The target is a quercetin dioxygenase-like cupin family protein from Actinomycetes, or possibly one domain of it. The site combines strands rich in hydrophobic side chains with loops carrying polar and charged ones.

Target sequence: MTEKTTSPVATGTTDWTPRDGAAPQAQRLLSGSGLTMVRISFRRGQILDEHRAPGPIFVQCLSGDIELDVDTSAGRETHRLPAGSVLHIEGSLRHRLTATDDSVVQVVLHRNVSGPAPS

A 94-residue minibinder meets this site with its first and fourth helices.

Starting binder: MELEELERDISSFFRFVVFLMPEWIEENPRRARRYVKRRLRRLLRRYFSREEARELMRAAEERAGEDDEDDVYRLVNAAADVLSELIERRRRRQ

Backbone model:
């Protein structure tokens, strides 16, 4: 290892029990090339407020029920994400998550999607 | 003081850390943690005295623990816990 302990394989676990708090809670599950995966847990009614990222994001609801609002060029869309649902949001689109029930989601945040030159 | 505004600011702070800082956290976790602490202090000073803000920061850091690798997330979670408890206490007194 030339710089730090590295492995071509990163692992994590999504197990988590929701708990009380004023804000959602986040746990980094793993980091890999070009992405960070975070688990976010919500109590009913908590909001992950509007976000606009340069890169795309993937959202998966692992348990509970999430309402996701997205501002698109054609207008605002509202998507329901019950447990098991996945959603992909292109970069630059504003979105908001509202937990309609105690929920756990995982989010993949893509970094540097224009990345190293493809060639 | 508006406790609802404080609650909204805590949520916005969480969003900032989770969505806007991942690359920074990966590149330099120690510097990212220092920046998050500075940003959290600024948030607290809008609502609390200098001394209270310092005490709240210390409590959040103690609850988060010491881990230089990528503890920014534990810090923001700990700050949310500490502030939630304080907000509940303040509401009973107002």
């Amino acid at each position: 290892m030339t710089e730090k302990t590295t492995s071509p394989v990163a692992t994590g676990t999504t197990d988590w029990t929701p708990r009380d708090g004023a804000a959602p809670q986040a746990q980094r599950l793993l980091s890999g090339s070009g992405l960070t995966m975070v688990r976010i847990s919500f109590r009913r009614g908590q909001i992950l407020d509007e976000h606009r990222a340069p890169g795309p994001i993937f959202v998966q609801c692992l348990s509970g029920d999430i309402e996701l609002d997205v501002d698109t060029s054609a207008g605002r869309e509202t998507h329901r994400l019950p447990a098991g649902s996945v959603l992909h949001i292109e970069g630059s689109l504003r979105h908001r998550l509202t937990a309609t029930d105690d929920s756990v989601v995982q989010v993949v945040l893509h970094r540097n999607v224009s990345g190293p030159a493809p060639s | 003081m508006e406790l609802e505004e404080l609650e909204r600011d805590i949520s916005s702070f969480f969003r900032f850390v989770v969505f806007l800082m991942p690359e920074w956290i990966e590149e330099n976790p120690r510097r990212a943690r220092r920046y998050v602490k500075r940003r959290l202090r600024r948030l607290l000073r809008r609502y609390f005295s200098r001394e209270e803000a310092r005490e709240l920061m210390r409590a959040a850091e103690e609850r988060a623990g010491e881990d230089d690798e990528d503890d920014v997330y534990r810090l923001v979670n700990a700050a949310a816990d500490v502030l939630s408890e304080l907000i509940e206490r303040r509401r009973r007194r107002q």

Every structure and outcome here is computed by a predictive model, not measured. Each design changes the binder and is compared with the baseline, the best design up to that point.

## Design 1

Problem: How does F19Q+E26Q+S84A rate as a modification?

Solution: Harmful, the prediction says. In the starting binder, Phe19 rests against the target's Leu48, His51 and Leu109, Glu26 hydrogen-bonds to its Ser31, and Ser84 to its Ala22 backbone. The variant cannot be placed reliably, so its contacts are unknown. Polar glutamine may suit the leucines poorly.

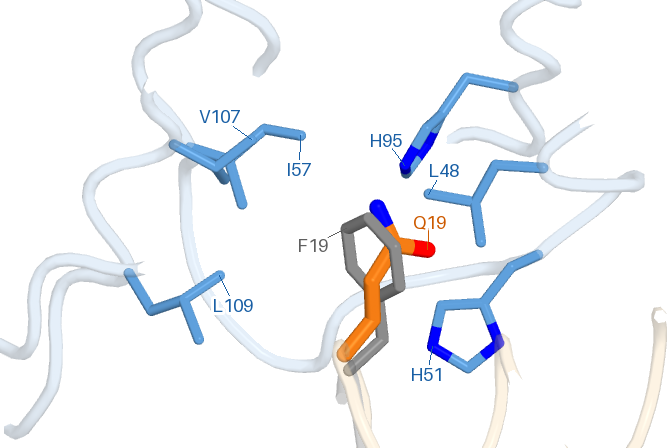
F19Q near the target's Leu48, His51 and Leu109, with the old side chain gray, the new one orange and target residues blue. These views use one predicted model apiece and draw its polar contacts as dashes; a bond that most other predictions lack is treated as absent in the text.

## Design 2

Problem: Is binding preserved in the I10E+S11D+F14L variant?

Solution: No, predicted binding is greatly reduced. The binder's Ile10 and Ser11 only graze the target, but Phe14 spreads across the target's Pro24, Gln25, Ala26 and Leu48. No dependable binding arrangement emerges. Leucine may cover too little of that patch, though the added negative charges could also matter.

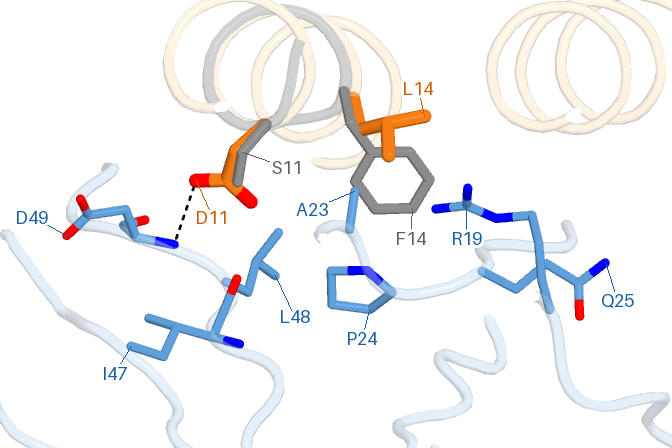
F14L and S11D beside the target's Pro24, Gln25, Ile47 and Leu48.

## Design 3

Problem: Does Y73E+D81G strengthen the binder's hold?

Solution: No, modelled binding gets much weaker. Originally Tyr73 lies against the target's Arg28 and Val38, while Asp81 pairs with its Arg19 and hydrogen-bonds to its Gln25. The variant's placement is uncertain. Losing the ring could be costly, as could putting flexible glycine in a helix.

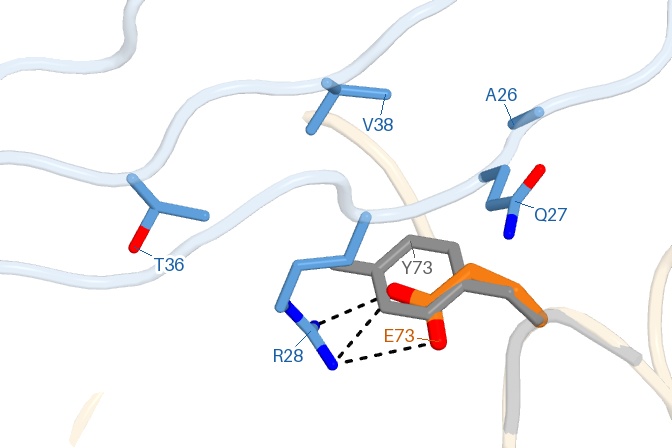
Y73E near the target's Ala26, Arg28 and Val38.

## Design 4

Problem: Is S12A+S84M harmful or helpful?

Solution: Helpful, according to the prediction. Binder position 12 makes no lasting contact either way. Met84 trades serine's hydrogen bond to the target's Ala22 backbone for nonpolar contact with that residue, and the binder's Asp81 loses its salt bridge. Methionine may suit this alanine-rich loop, and Ala12 may steady its helix. Both changes enter the baseline.

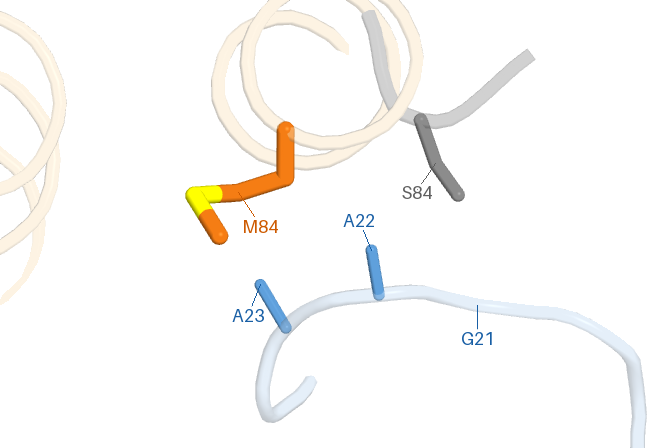
S84M beside the target's Gly21, Ala22 and Ala23.

## Design 5

Problem: How should F19S+D81T be rated?

Solution: Harmful to predicted binding. Ser19 gives up phenylalanine's contacts with the target's Ile40, Leu48 and Leu109, and Thr81 drops aspartate's hydrogen bond to its Gln25. The binder shifts, picking up contacts with the target's Ala22 and Ala23. Serine is probably too small and polar for the hydrophobic patch.

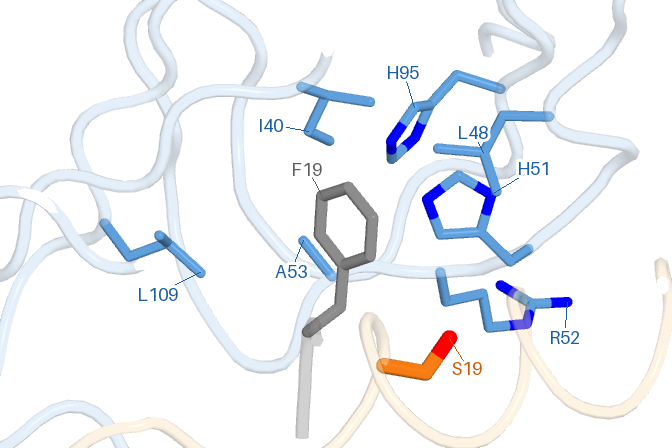
F19S near the target's Ile40, Leu48, His51 and Leu109.

## Design 6

Problem: Does binding survive R15H+L20H?

Solution: It is predicted to survive and improve. His15 stays against the target's Leu48 and His51, exchanging arginine's hydrogen bond to the Glu50 backbone for one to His95. Where Leu20 only brushed the target, His20 hydrogen-bonds to its Arg52 backbone and meets its Pro54. Compact polar rings seem to suit this rim, and both join the baseline.

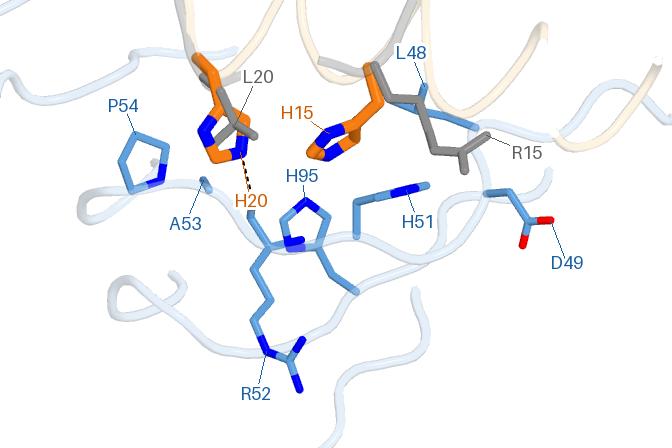
R15H and L20H among the target's Leu48, His51, Arg52, Pro54 and His95.

## Design 7

Problem: Does F19Y+A80M tighten the hold on the target?

Solution: No, computed binding weakens. Tyr19 gains a hydrogen bond to the target's His95 and touches its His51 and Ala53, but leaves its Ile40 and Leu48. Met80 makes fuller contact with the target's Ala23 than alanine does. The hydroxyl may draw the ring off its hydrophobic seat.

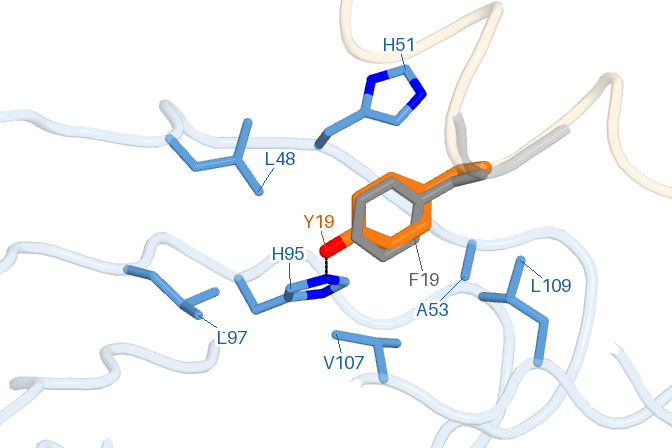
F19Y near the target's Leu48, His51, His95 and Leu109.

## Design 8

Problem: Does H20R+E26Y+D81F help or harm?

Solution: It harms predicted binding severely. The baseline's Glu26 hydrogen-bonds to the target's Ser31 and Thr36 and forms a salt bridge with its Arg111, whereas Tyr26 merely grazes Arg111. Arg20 and Phe81 also forfeit hydrogen bonds, to the target's Arg52 and Ala22 backbones respectively. These polar losses plausibly add up.

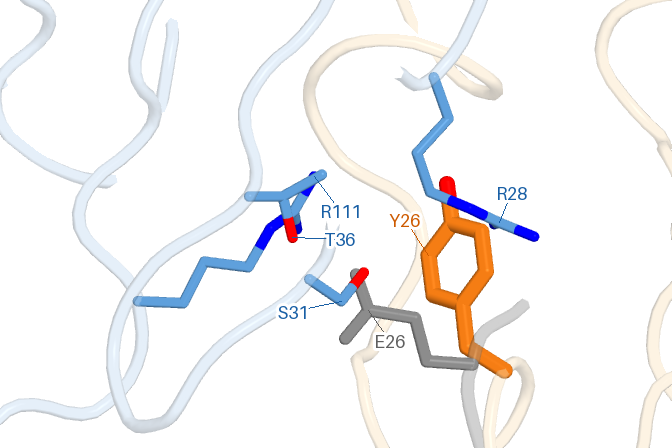
E26Y beside the target's Ser31, Thr36 and Arg111.

## Design 9

Problem: How does A12L+E26Y rate?

Solution: Very harmful, in the model. Leu12 presses more fully on the target's His51 than alanine does. Tyr26 touches the target's Ser31 but lacks glutamate's hydrogen bonds and salt bridge. Two large setbacks sharing E26Y suggest that this spot favors a carboxylate, though neither isolates the change.

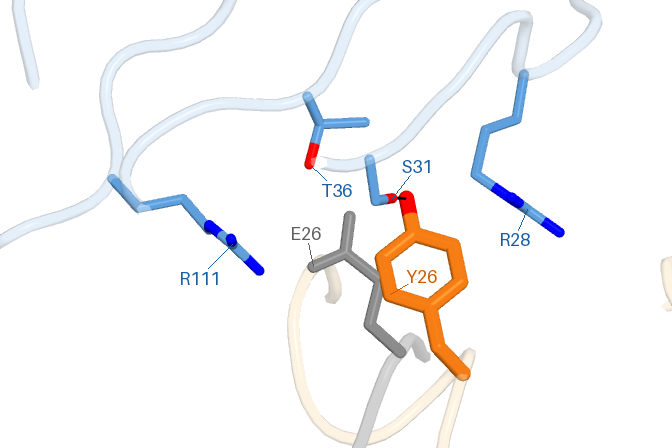
E26Y with the target's Arg28, Ser31, Thr36 and Arg111.

## Design 10

Problem: Is binding preserved with E7R+R8K+D81S?

Solution: Preserved and improved, by prediction. Binder positions 7 and 8 had no stable contacts; now Arg7 forms a salt bridge with the target's Asp49, and Lys8 brushes it. Ser81 gives up aspartate's hydrogen bond to the target's Ala22 backbone, while the binder's Phe19 reaches the target's Val107. The new charge pair is a plausible source of the gain. All three changes carry forward.

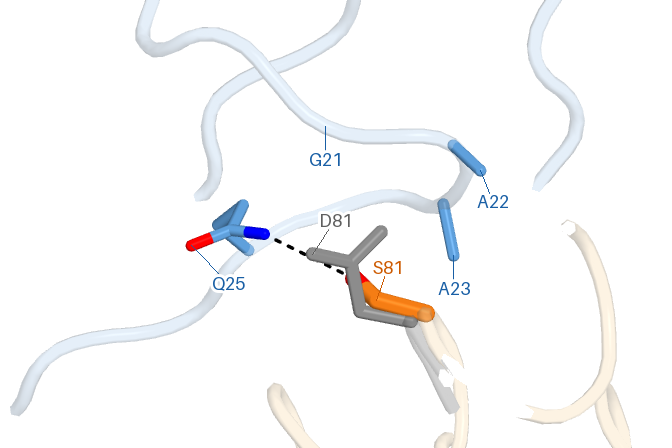
D81S near the target's Ala22, Ala23 and Gln25.

## Design 11

Problem: Does I10M+E23P strengthen binding?

Solution: No, it is expected to weaken. Neither residue at binder position 10 engages the target steadily. Pro23 loses glutamate's contact with the target's Arg111, and the binder's His15 loses its hydrogen bond to the target's His95. Proline may distort the first helix, which carries much of the interface.

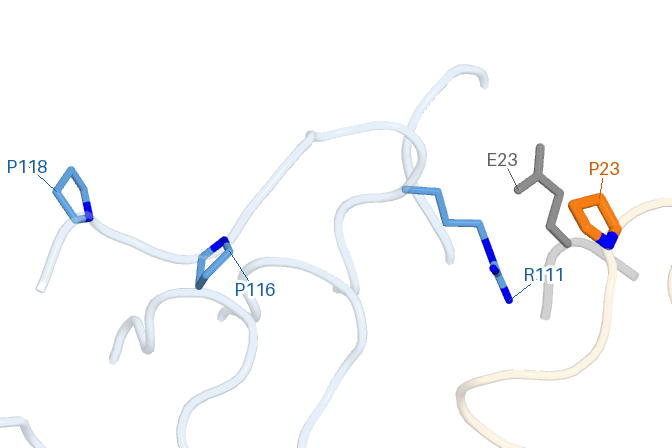
E23P near the target's Arg111, Pro116 and Pro118.

## Design 12

Problem: Is E5A+E23D+L86A helpful or harmful?

Solution: Harmful, as modelled. Binder positions 5 and 86 stay out of regular contact. Asp23 adds a salt bridge to the target's Arg111, but the binder's Glu26 now pairs with the target's Arg28 and loses its hydrogen bonds to Ser31 and Thr36. The new charge pairs may not repay the disturbed network.

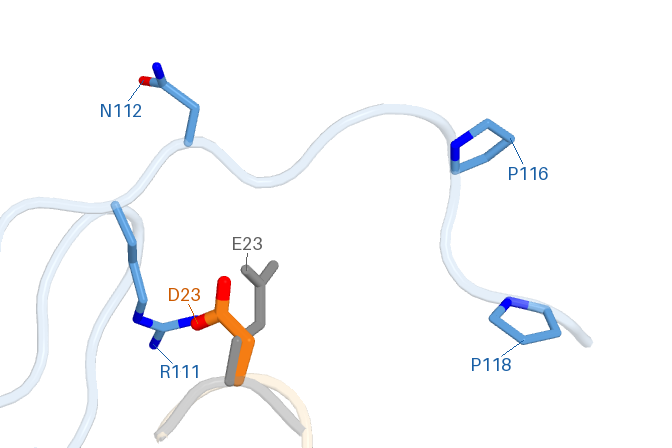
E23D beside the target's Arg111 and Asn112.

## Design 13

Problem: What rating does I10M+E23P+G65P earn?

Solution: Harmful, the model suggests. Binder positions 10 and 65 make no sustained target contact before or after, and Pro23 only skims the target's Arg111, which glutamate leans on. The binder's Phe14, Val18 and Phe19 lose the target's Gln25, Ala26 and Ile40 respectively, again consistent with a disturbed first helix.

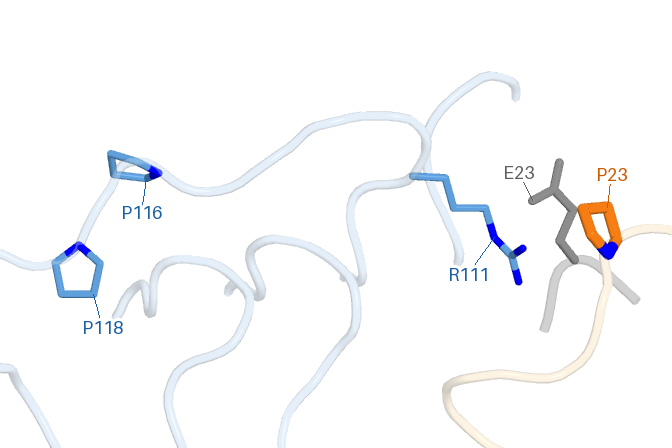
E23P with the target's Arg111, Pro116 and Pro118.

## Design 14

Problem: Does the S11Q+F14I variant retain binding?

Solution: No, predicted binding falls sharply. Ile14 keeps only the target's Leu48, abandoning its Pro24, Gln25 and Ala26. Gln11 swaps serine's hydrogen bond to the target's Asp49 backbone for contact with Ile47, and the binder's Arg7 loses its salt bridge. As with leucine earlier, a smaller aliphatic side chain seems a poor substitute for the ring.

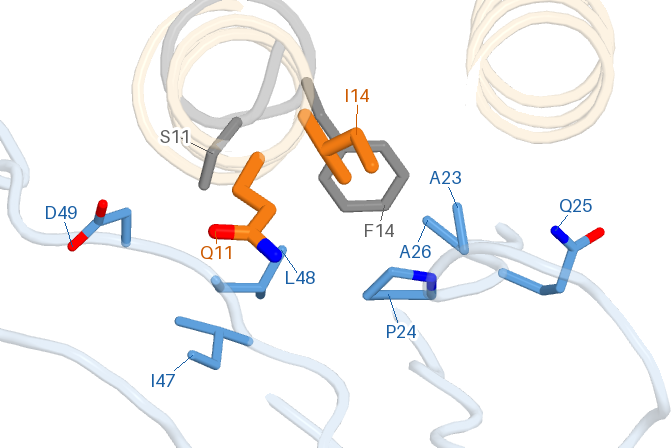
F14I and S11Q near the target's Pro24, Gln25, Ala26, Leu48 and Asp49.

## Design 15

Problem: Does A12Q+F19S+E85W firm up the binder's grip?

Solution: No, the computed grip is far weaker. Gln12 gains a hydrogen bond to the target's Glu50 backbone, and Trp85, like glutamate, hardly reaches its Ala22. Ser19 meets only the target's Ala53, where phenylalanine spans Ile40, Leu48, Ile57, Val107 and Leu109. New polar contacts apparently cannot replace that hydrophobic fit.

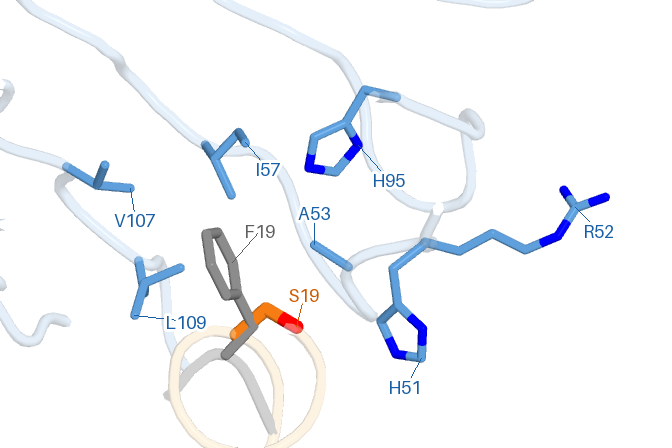
F19S near the target's Ala53, Ile57, Val107 and Leu109.

## Design 16

Problem: Will I10M+A80L harm or help?

Solution: It is predicted to harm. Met10, like isoleucine, finds no steady partner. Leu80 sits more fully against the target's Ala23, while the binder's Ser11 loses its hydrogen bond to the target's Asp49 backbone. As with Met80, extra bulk may nudge the binder out of position.

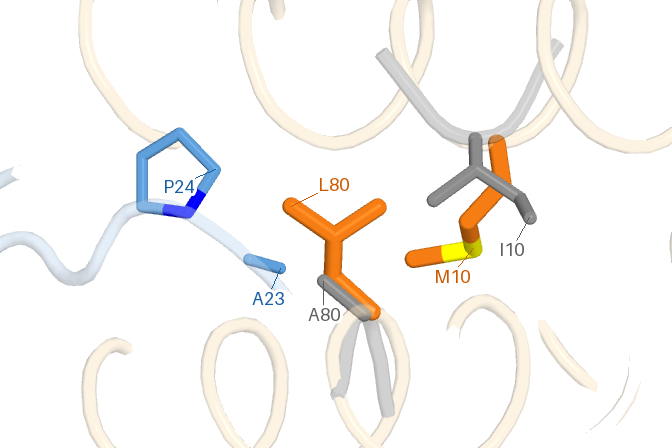
A80L and I10M beside the target's Ala23 and Pro24.

## Design 17

Problem: How does I10M+V76M rate as a change to binding?

Solution: Harmful, going by the prediction. Neither binder position holds a target contact before or after, so direct contacts do not explain this. Elsewhere, the binder's Val18 leaves the target's Ala26, and Phe19 trades the target's Ile40 for Ala53, hinting at an indirect effect.

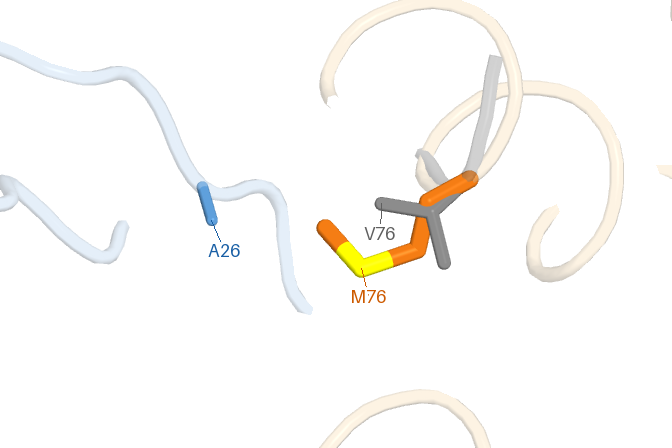
V76M near the target's Ala26.

## Design 18

Problem: Is binding maintained with E23D+Y73R+N77P?

Solution: No, modelled binding drops steeply. Asp23 forms a salt bridge with the target's Arg111, but Arg73 puts positive charge beside its Arg28, where tyrosine is neutral. Pro77 loses asparagine's hydrogen bond to the target's Ala26 backbone. Repulsion and a strained fourth helix could both contribute.

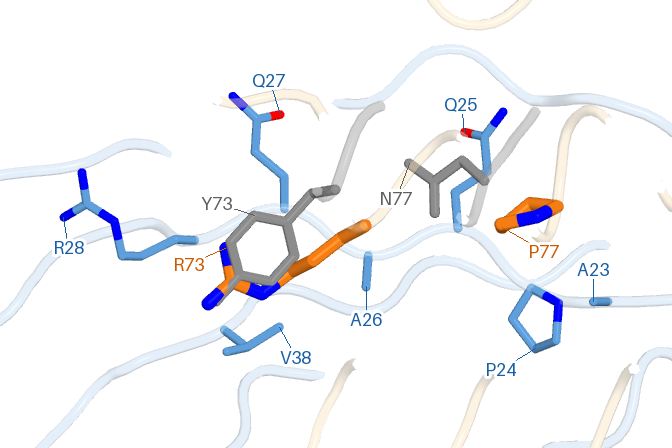
Y73R and N77P near the target's Gln25, Ala26 and Arg28.

## What the target wants

The best design overall is design 10, which carries E7R+R8K+S12A+R15H+L20H+D81S+S84M. It is predicted to bind far better than the start, and its interface is modelled with confidence.

Final binder: MELEELRKDISAFFHFVVFHMPEWIEENPRRARRYVKRRLRRLLRRYFSREEARELMRAAEERAGEDDEDDVYRLVNAAASVLMELIERRRRRQ

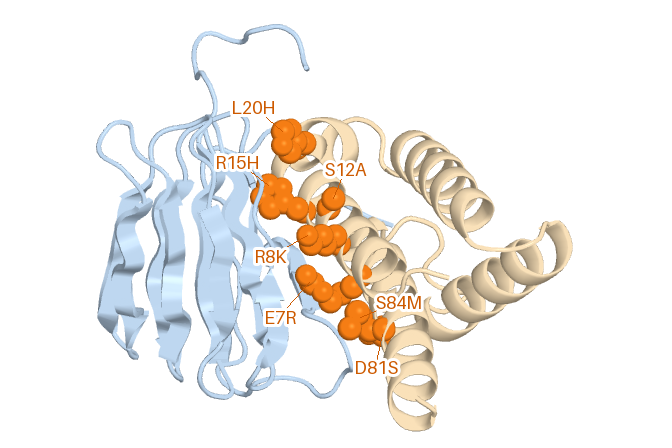
The whole final complex, with the target pale blue, the binder pale orange and side chains that differ from the start as orange spheres.

Because changes always came in groups, individual preferences are inferences. The predictions favor two phenylalanines on the binder's first helix: Phe14 across the target's Pro24 to Ala26 and Leu48, and Phe19 against its Ile40, Leu48, Ile57, Val107 and Leu109.

Around these, they favor well-matched polar side chains. The binder's Arg7 and Ser11 engage the target's Asp49, its His15 and His20 hydrogen-bond to the target's His95 and Arg52 backbone, and its Glu26 links the target's Ser31, Thr36 and Arg111, with Glu23 alongside. On the fourth helix, they favor Tyr73 against the target's Arg28, Asn77 bonded to the target's Ala26 backbone, and Met84 on the target's Ala22 and Ala23. Serine is accepted at binder position 81.

The predictions argue against smaller or more polar replacements for either phenylalanine, losing the carboxylate at binder position 26, extra bulk at position 80, proline in the contacting helices, and positive charge facing the target's Arg28. A new contact seems worthwhile only if these central ones survive.